# Mutating a minibinder against HypA

The target is the hydrogenase maturation factor HypA from Bacillota.

Target sequence: MHELSLMEGVMEIVKDSAAQNNIKRVKHLKLVVGKFSMALPDSLRFAFDALAGVEELFQGAVLEIEEKDIICLCQQCQQRTTIEDGFHFVCSSCGSIRLEIVQGRELYLDYYEGDEN

Starting binder: RRIRVYLRARKLDDGSTRISVTMPVRNAKGQTVEVTAEAIAPNSEAIRAFLAAHREIVEAVRRQ

Computed backbone of the complex, before any changes:
Amino acid sequence: MHELSLMEGVMEIVKDSAAQNNIKRVKHLKLVVGKFSMALPDSLRFAFDALAGVEELFQGAVLEIEEKDIICLCQQCQQRTTIEDGFHFVCSSCGSIRLEIVQGRELYLDYYEGDEN
Amino acid sequence: RRIRVYLRARKLDDGSTRISVTMPVRNAKGQTVEVTAEAIAPNSEAIRAFLAAHREIVEAVRRQ
């Protein structure tokens, strides 16, 4: 859904940067995607494959996606809980539902790598 | 060669997307200027428009 538009944006930004830095071939892109970001890695990969196939700059480029777990800070006992299933938001230490998400919302381009020749 | 370009997106509760982008741009005087923009985009068309507008600003900065 929105993954195609986001990937279009990532690739446009990379294209603009590559022109500025005289990069002729992109070899590698790294995205960081949290499990609570509402963006699906498989959808991002599908969008990447479709868009990269029509641009010489991205020919052969590899998309790396680092997934981040959902980690909450319990407001009752201050222990951290990983929300492994993505929907049972309960502190594993004390059973409280008063949680603050401190990791898992990430969605960003980390870097790309390429060659000038 | 590894290059860092900052693009961040966050889906909001109403279905819109907060998107921000920062690109270091070298202008005609040889100075590096960070060009930053942020918007709340209600749909995919708005995301594309935001990125197009940022590209225009980048080009203008490059010509300074």
């Amino acid at each position: 859904m929105h993954e195609l538009s986001l990937m279009e944006g990532v690739m446009e930004i990379v294209k603009d940067s590559a022109a500025q830095n005289n990069i002729k071939r992109v070899k590698h892109l790294k995205l960081v995607v949290g499990k609570f970001s509402m963006a699906l890695p498989d959808s991002l990969r599908f969008a990447f494959d479709a868009l990269a196939g029509v641009e010489e700059l991205f020919q052969g480029a590899v998309l790396e996606i680092e997934e981040k777990d959902i980690i909450c800070l319990c407001q009752q006992c201050q222990q951290r809980t990983t929300i492994e299933d993505g929907f049972h938001f309960v502190c594993s230490s004390c059973g409280s539902i008063r949680l603050e998400i401190v990791q898992g919302r990430e969605l960003y381009l980390d870097y790309y790598e390429g060659d000038e020749n | 060669r590894r290059i860092r370009v900052y693009l961040r997106a966050r889906k909001l509760d109403d279905g819109s997307t907060r998107i921000s982008v920062t690109m270091p741009v070298r202008n005609a005087k040889g100075q590096t200027v960070e060009v930053t923009a942020e918007a709340i985009a209600p749909n995919s068309e708005a995301i594309r428009a935001f990125l197009a507008a940022h590209r225009e600003i980048v080009e203008a900065v490059r010509r300074q």

Every structure and binding effect described here is predicted by computation, not measured at the bench.

## The binder's helix and the loop after its first strand

The first variant puts valine in place of Ile47, a residue on the binder's helix that only grazes target Ser5. This binder is predicted to stick about as well as the starting one, which remains the working design. Val47 makes no lasting contact, and elsewhere the binder loses packing against target Tyr112 and backbone hydrogen bonds to target Gln20, apparently at little cost.

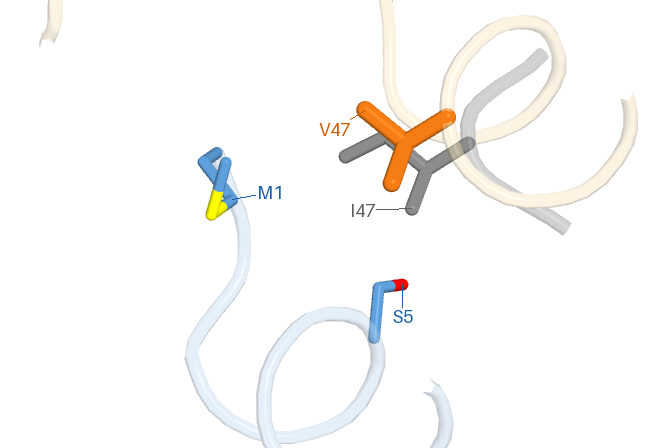
Valine in place of Ile47, near target Met1 and Ser5, with the old side chain gray, the new one orange and target residues blue. Here and below, any dashes link polar atoms that lie close in one sampled model; the discussion ignores those that don't recur across predictions.

Next comes phenylalanine in place of Val5, a loop residue resting against target Ile13, Leu109 and Tyr112. The modelled binder holds on more loosely than the working design, so valine stays. No reliable bound arrangement emerges, and it is only a guess that the ring is too bulky here.

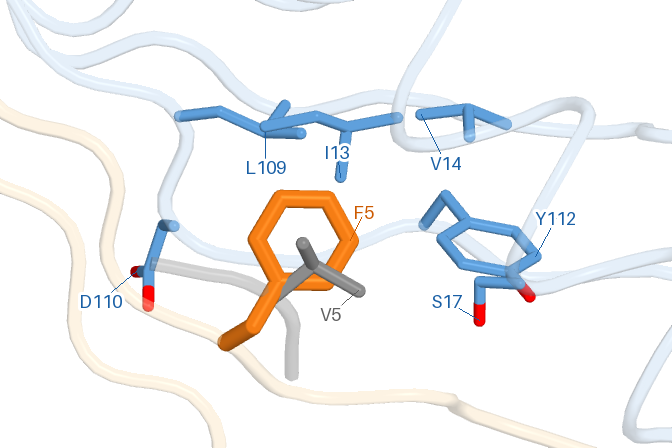
Phenylalanine in place of Val5, among target residues including Ile13, Leu109 and Tyr112.

Back on the helix, histidine goes in place of Arg55, which forms a salt bridge with target Glu12. This is likely a large improvement, and the variant becomes the working design. His55 packs against and hydrogen-bonds to target Asp16, one helical turn beyond Glu12. A compact ring may make its polar contact with less loss of freedom than a long, flexible arginine.

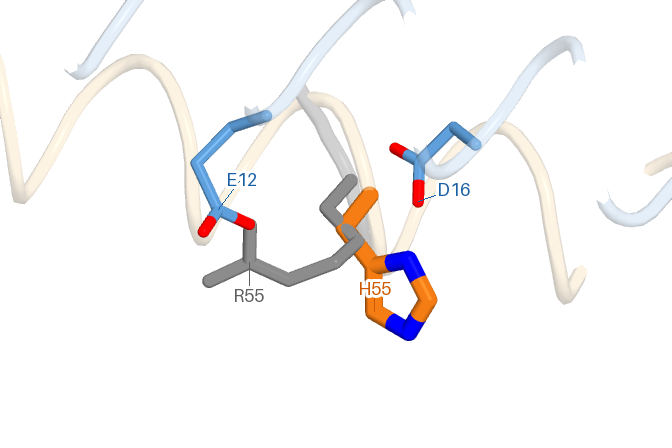
Histidine in place of Arg55, with target Glu12 and Asp16.

Glycine in place of His55 then alters the residue that meets target Asp16. In the prediction this hurts badly, and histidine is kept. Gly55 hardly reaches the aspartate. The missing hydrogen bond and packing probably account for the drop, though glycine may also loosen the helix.

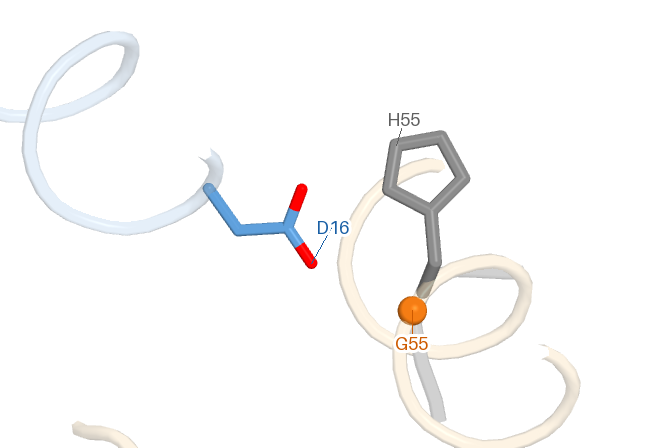
Glycine in place of His55, beside target Asp16.

A turn farther along, isoleucine goes in place of Val58, which just brushes target Gln20. The predicted call is reduced binding, so Val58 remains. Although larger, Ile58 finds no stable partner on the target, and so small a change in contacts does not explain the result.

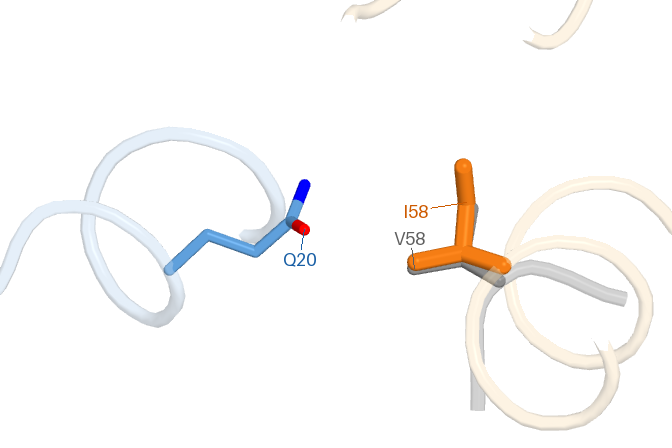
Isoleucine in place of Val58, near target Gln20.

## The strands along the target's sheet

On the binder's second strand, proline goes in place of Arg10, which lies against target Arg105 and Glu106 despite sharing the former's positive charge. This variant is expected to stick less well than the working design and is set aside. Pro10 only skims target Arg105 and Leu107. Lost packing seems to outweigh any relief from repulsion, and proline generally suits strands poorly.

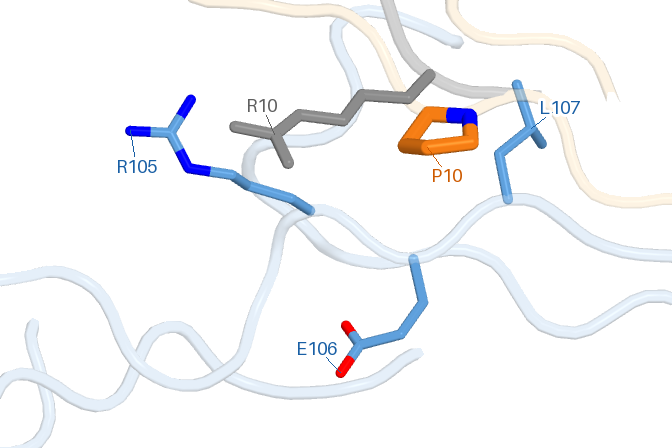
Proline in place of Arg10, with target Arg105, Glu106 and Leu107.

Next door, phenylalanine goes in place of Ala9, whose contact is a backbone hydrogen bond with target Leu107. The modelled binder holds on far more tightly, and the mutation joins His55 in the working design. Phe9 keeps the backbone bond and lays its ring against target Leu6, Val10 and Leu107. It likely buries a hydrophobic patch between the target's helix and strand that alanine cannot reach.

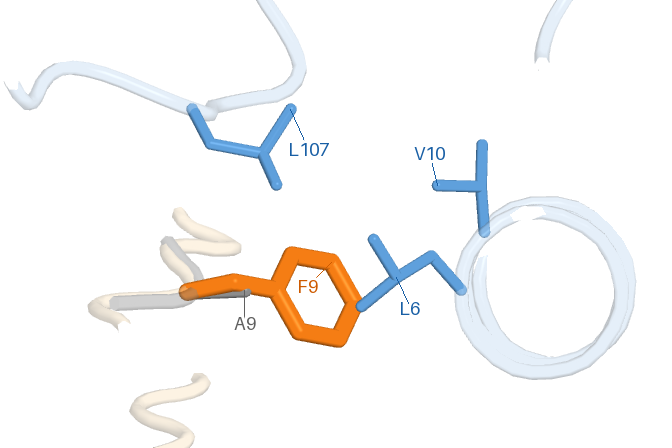
Phenylalanine in place of Ala9, with target Leu6, Val10 and Leu107.

On the first strand, aspartate goes in place of Ile3, which nestles against target Asn21, Ile23 and Tyr112 and pairs with the backbone of Tyr112. This is likely a major setback, so isoleucine stays. Asp3 preserves both interactions with the tyrosine but loses the other neighbours. The probable cost is putting a charge in a sheltered, largely nonpolar spot.

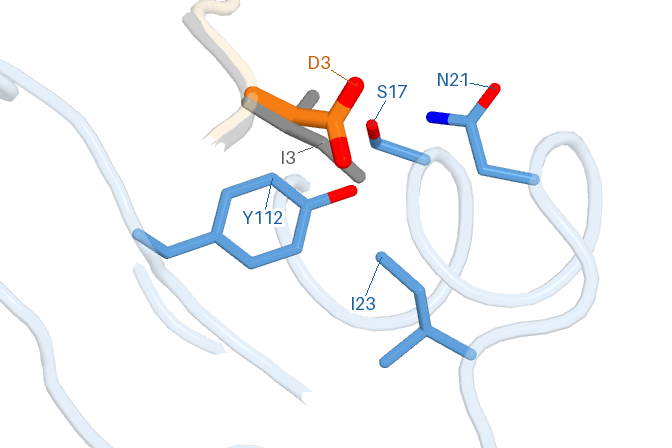
Aspartate in place of Ile3, with target Ser17, Asn21, Ile23 and Tyr112.

Glutamine in place of Lys11 changes a second-strand residue that leans on target Met38. The mutation seems to do nothing to predicted binding and is not carried forward. Gln11 leans on the same methionine, suggesting that this contact depends on the side chain's carbon stem more than its charge.

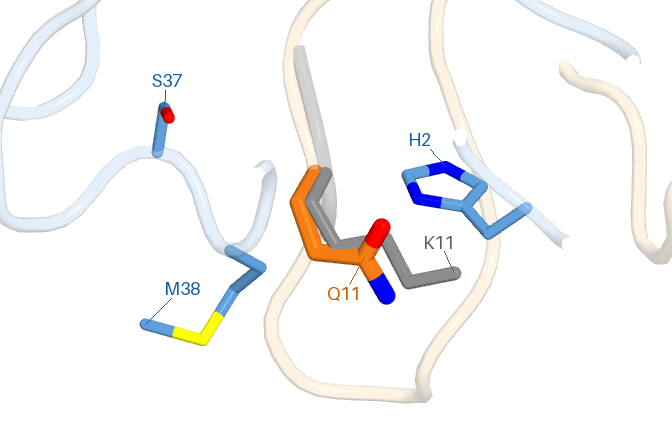
Glutamine in place of Lys11, near target His2, Ser37 and Met38.

Another variant has valine in place of Ile3, the residue touching target Asn21, Ile23 and Tyr112. The computed call is essentially unchanged binding, and the working design keeps isoleucine. Val3 loses target Ile23 but retains the other contacts, including the backbone bond. Set beside the aspartate result, this suggests that a branched, nonpolar side chain matters more than reaching Ile23.

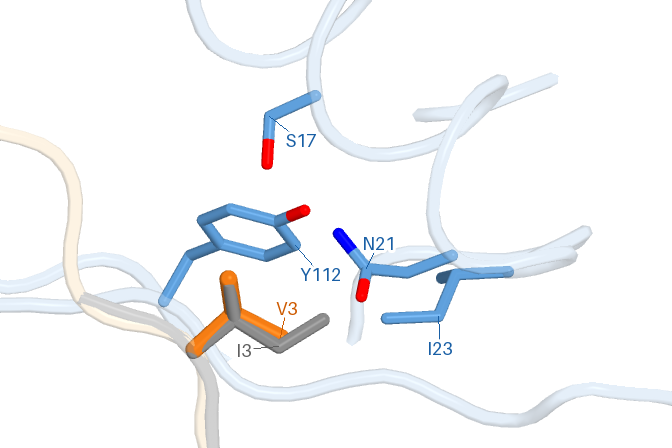
Valine in place of Ile3, with target Ser17, Asn21, Ile23 and Tyr112.

## Around the target's helix and its neighbouring strand

On the binder's helix, histidine goes in place of Leu51, which covers target Gly9 and Ile13. The binder bearing it is predicted to stick far worse than the working design, so the mutation is dropped. His51 lies against target Glu12 instead. The effects spread: binder Val5 leaves target Ile13 for Leu109, Asp110 and Tyr112, while binder Ile3 and Arg4 lose their packing with target Ile23 and Tyr111, respectively. A polar ring probably makes a poor cover for this nonpolar stretch of helix.

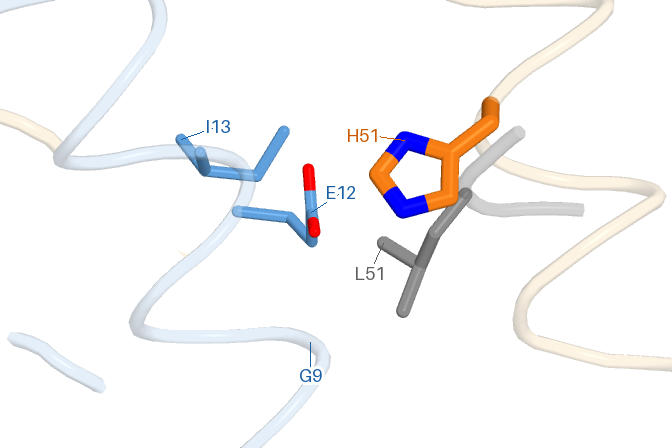
Histidine in place of Leu51, with target Gly9, Glu12 and Ile13.

Serine in place of Phe9 changes the side chain that meets target Leu6, Val10 and Leu107. The modelled grip is much looser, and phenylalanine stays. The binder now sits differently, with Ser9 making only glancing contact with target Ile13, Leu107 and Tyr108. A small hydroxyl side chain presumably cannot anchor the strand in the hydrophobic patch.

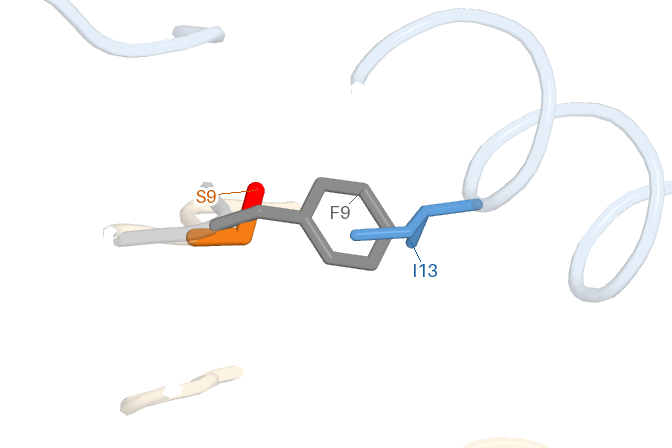
Serine in place of Phe9, near target Ile13, with the old binder laid onto the new pose.

Next is lysine in place of Arg10, which in the current working design lies along target Arg105. This is likely a setback, and arginine is retained. Lys10 has the same charge but makes no persistent contact. Together with the proline result, this hints that arginine's flat guanidinium group packs against the target arginine in a way neither substitute can.

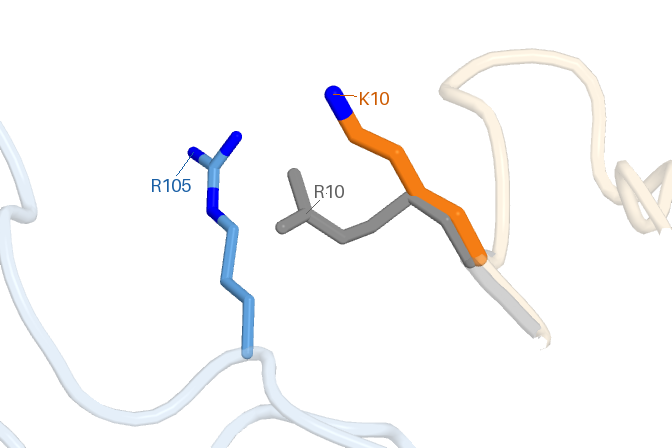
Lysine in place of Arg10, beside target Arg105.

Valine in place of Phe9 returns to the position facing target Leu6, Val10 and Leu107. The change seems to hurt predicted binding greatly and is not kept. Val9 holds the backbone bond and packing with target Leu107 but misses Leu6 and Val10. Binder Arg4 and Leu7 also lose packing with target Tyr111 and Leu109, and binder Ser44 loses its hydrogen bond to target Ser5. Being hydrophobic is apparently not enough without the reach to meet the target's helix.

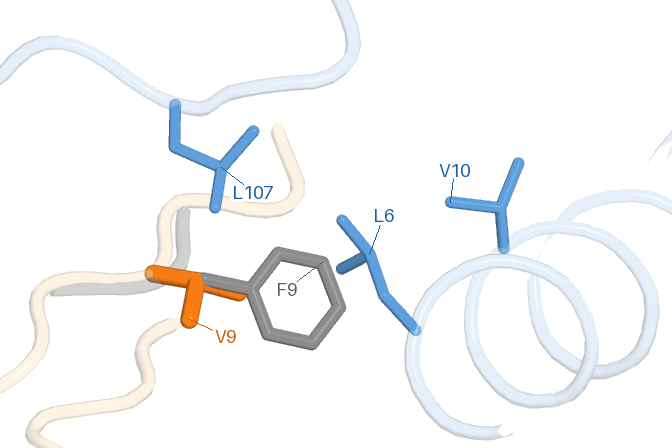
Valine in place of Phe9, with target Leu6, Val10 and Leu107.

## Helix against helix

Methionine goes in place of His54, a residue on the binder's helix that rests on target Ile13. The prediction is weaker binding, so histidine remains. Met54 scarcely meets the isoleucine, although binder Val58 gains contact with target Asp16. The rigid ring may offer Ile13 a better surface than a flexible chain does.

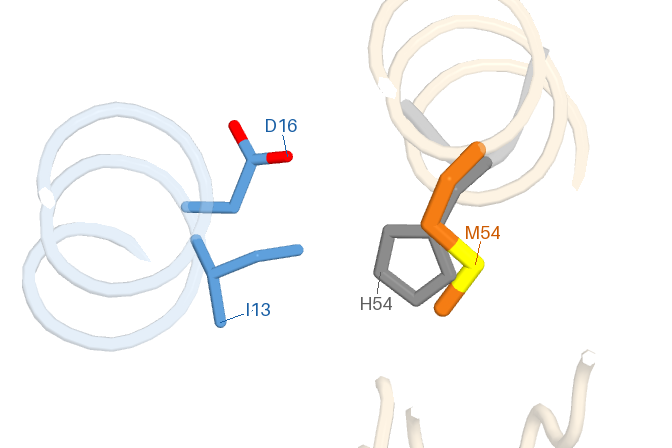
Methionine in place of His54, with target Ile13 and Asp16.

Phenylalanine in place of Leu51 changes the cover over target Gly9 and Ile13. This binder is predicted to stick better than the working design and takes its place. Phe51 touches the same residues, while binder Arg48 loses a hydrogen bond to target Ser5, so the contacts alone do not explain the gain. Plausibly a broad, nonpolar ring fills the hollow over the glycine better than leucine, without histidine's polarity.

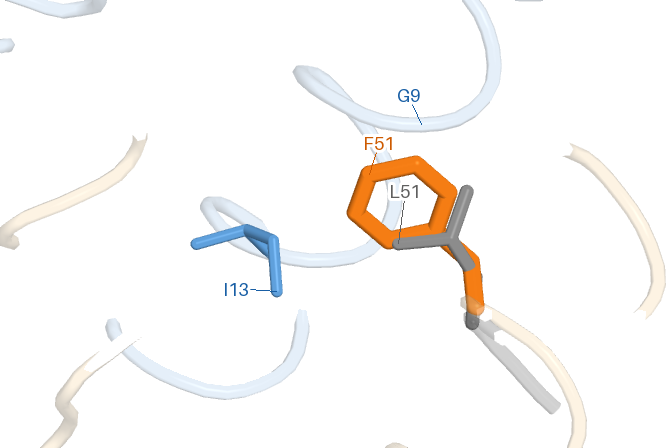
Phenylalanine in place of Leu51, with target Gly9 and Ile13.

## The whole interface

The best design overall carries phenylalanine in place of Ala9, phenylalanine in place of Leu51 and histidine in place of Arg55. It is predicted to bind far better than the starting binder, and its interface is modelled with confidence.

Final binder: RRIRVYLRFRKLDDGSTRISVTMPVRNAKGQTVEVTAEAIAPNSEAIRAFFAAHHEIVEAVRRQ

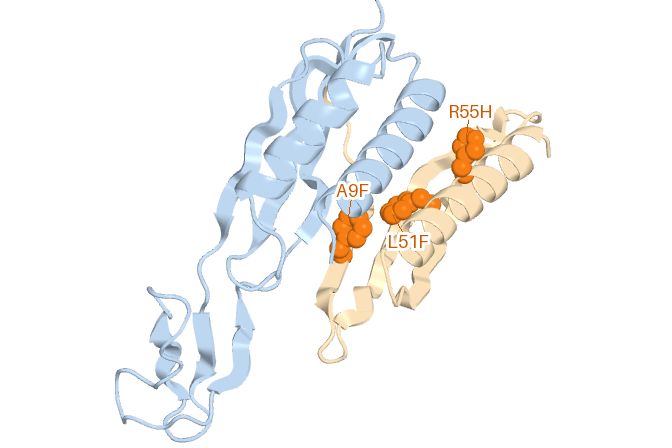
The final complex, with the target pale blue, the binder pale orange and the side chains that differ from the start as orange spheres.

The predictions favor a binder that pairs its backbone with the target's strand, at Leu107, Leu109, Tyr112 and Gly114, while covering the adjacent helix. They favor large nonpolar rings at binder position 9, reaching target Leu6, Val10 and Leu107, and at position 51, over target Gly9 and Ile13. Histidine suits position 55, where it hydrogen-bonds to target Asp16, and position 54, against target Ile13. Position 3 takes isoleucine or valine, and arginine fares best of the residues tried at position 10. Positions 11 and 47 tolerate the modest mutations tried.

The same predictions argue against a negative charge at binder position 3, a bulky ring at 5, small side chains at 9, proline or lysine at 10, a polar ring at 51, methionine at 54, glycine at 55 and isoleucine at 58.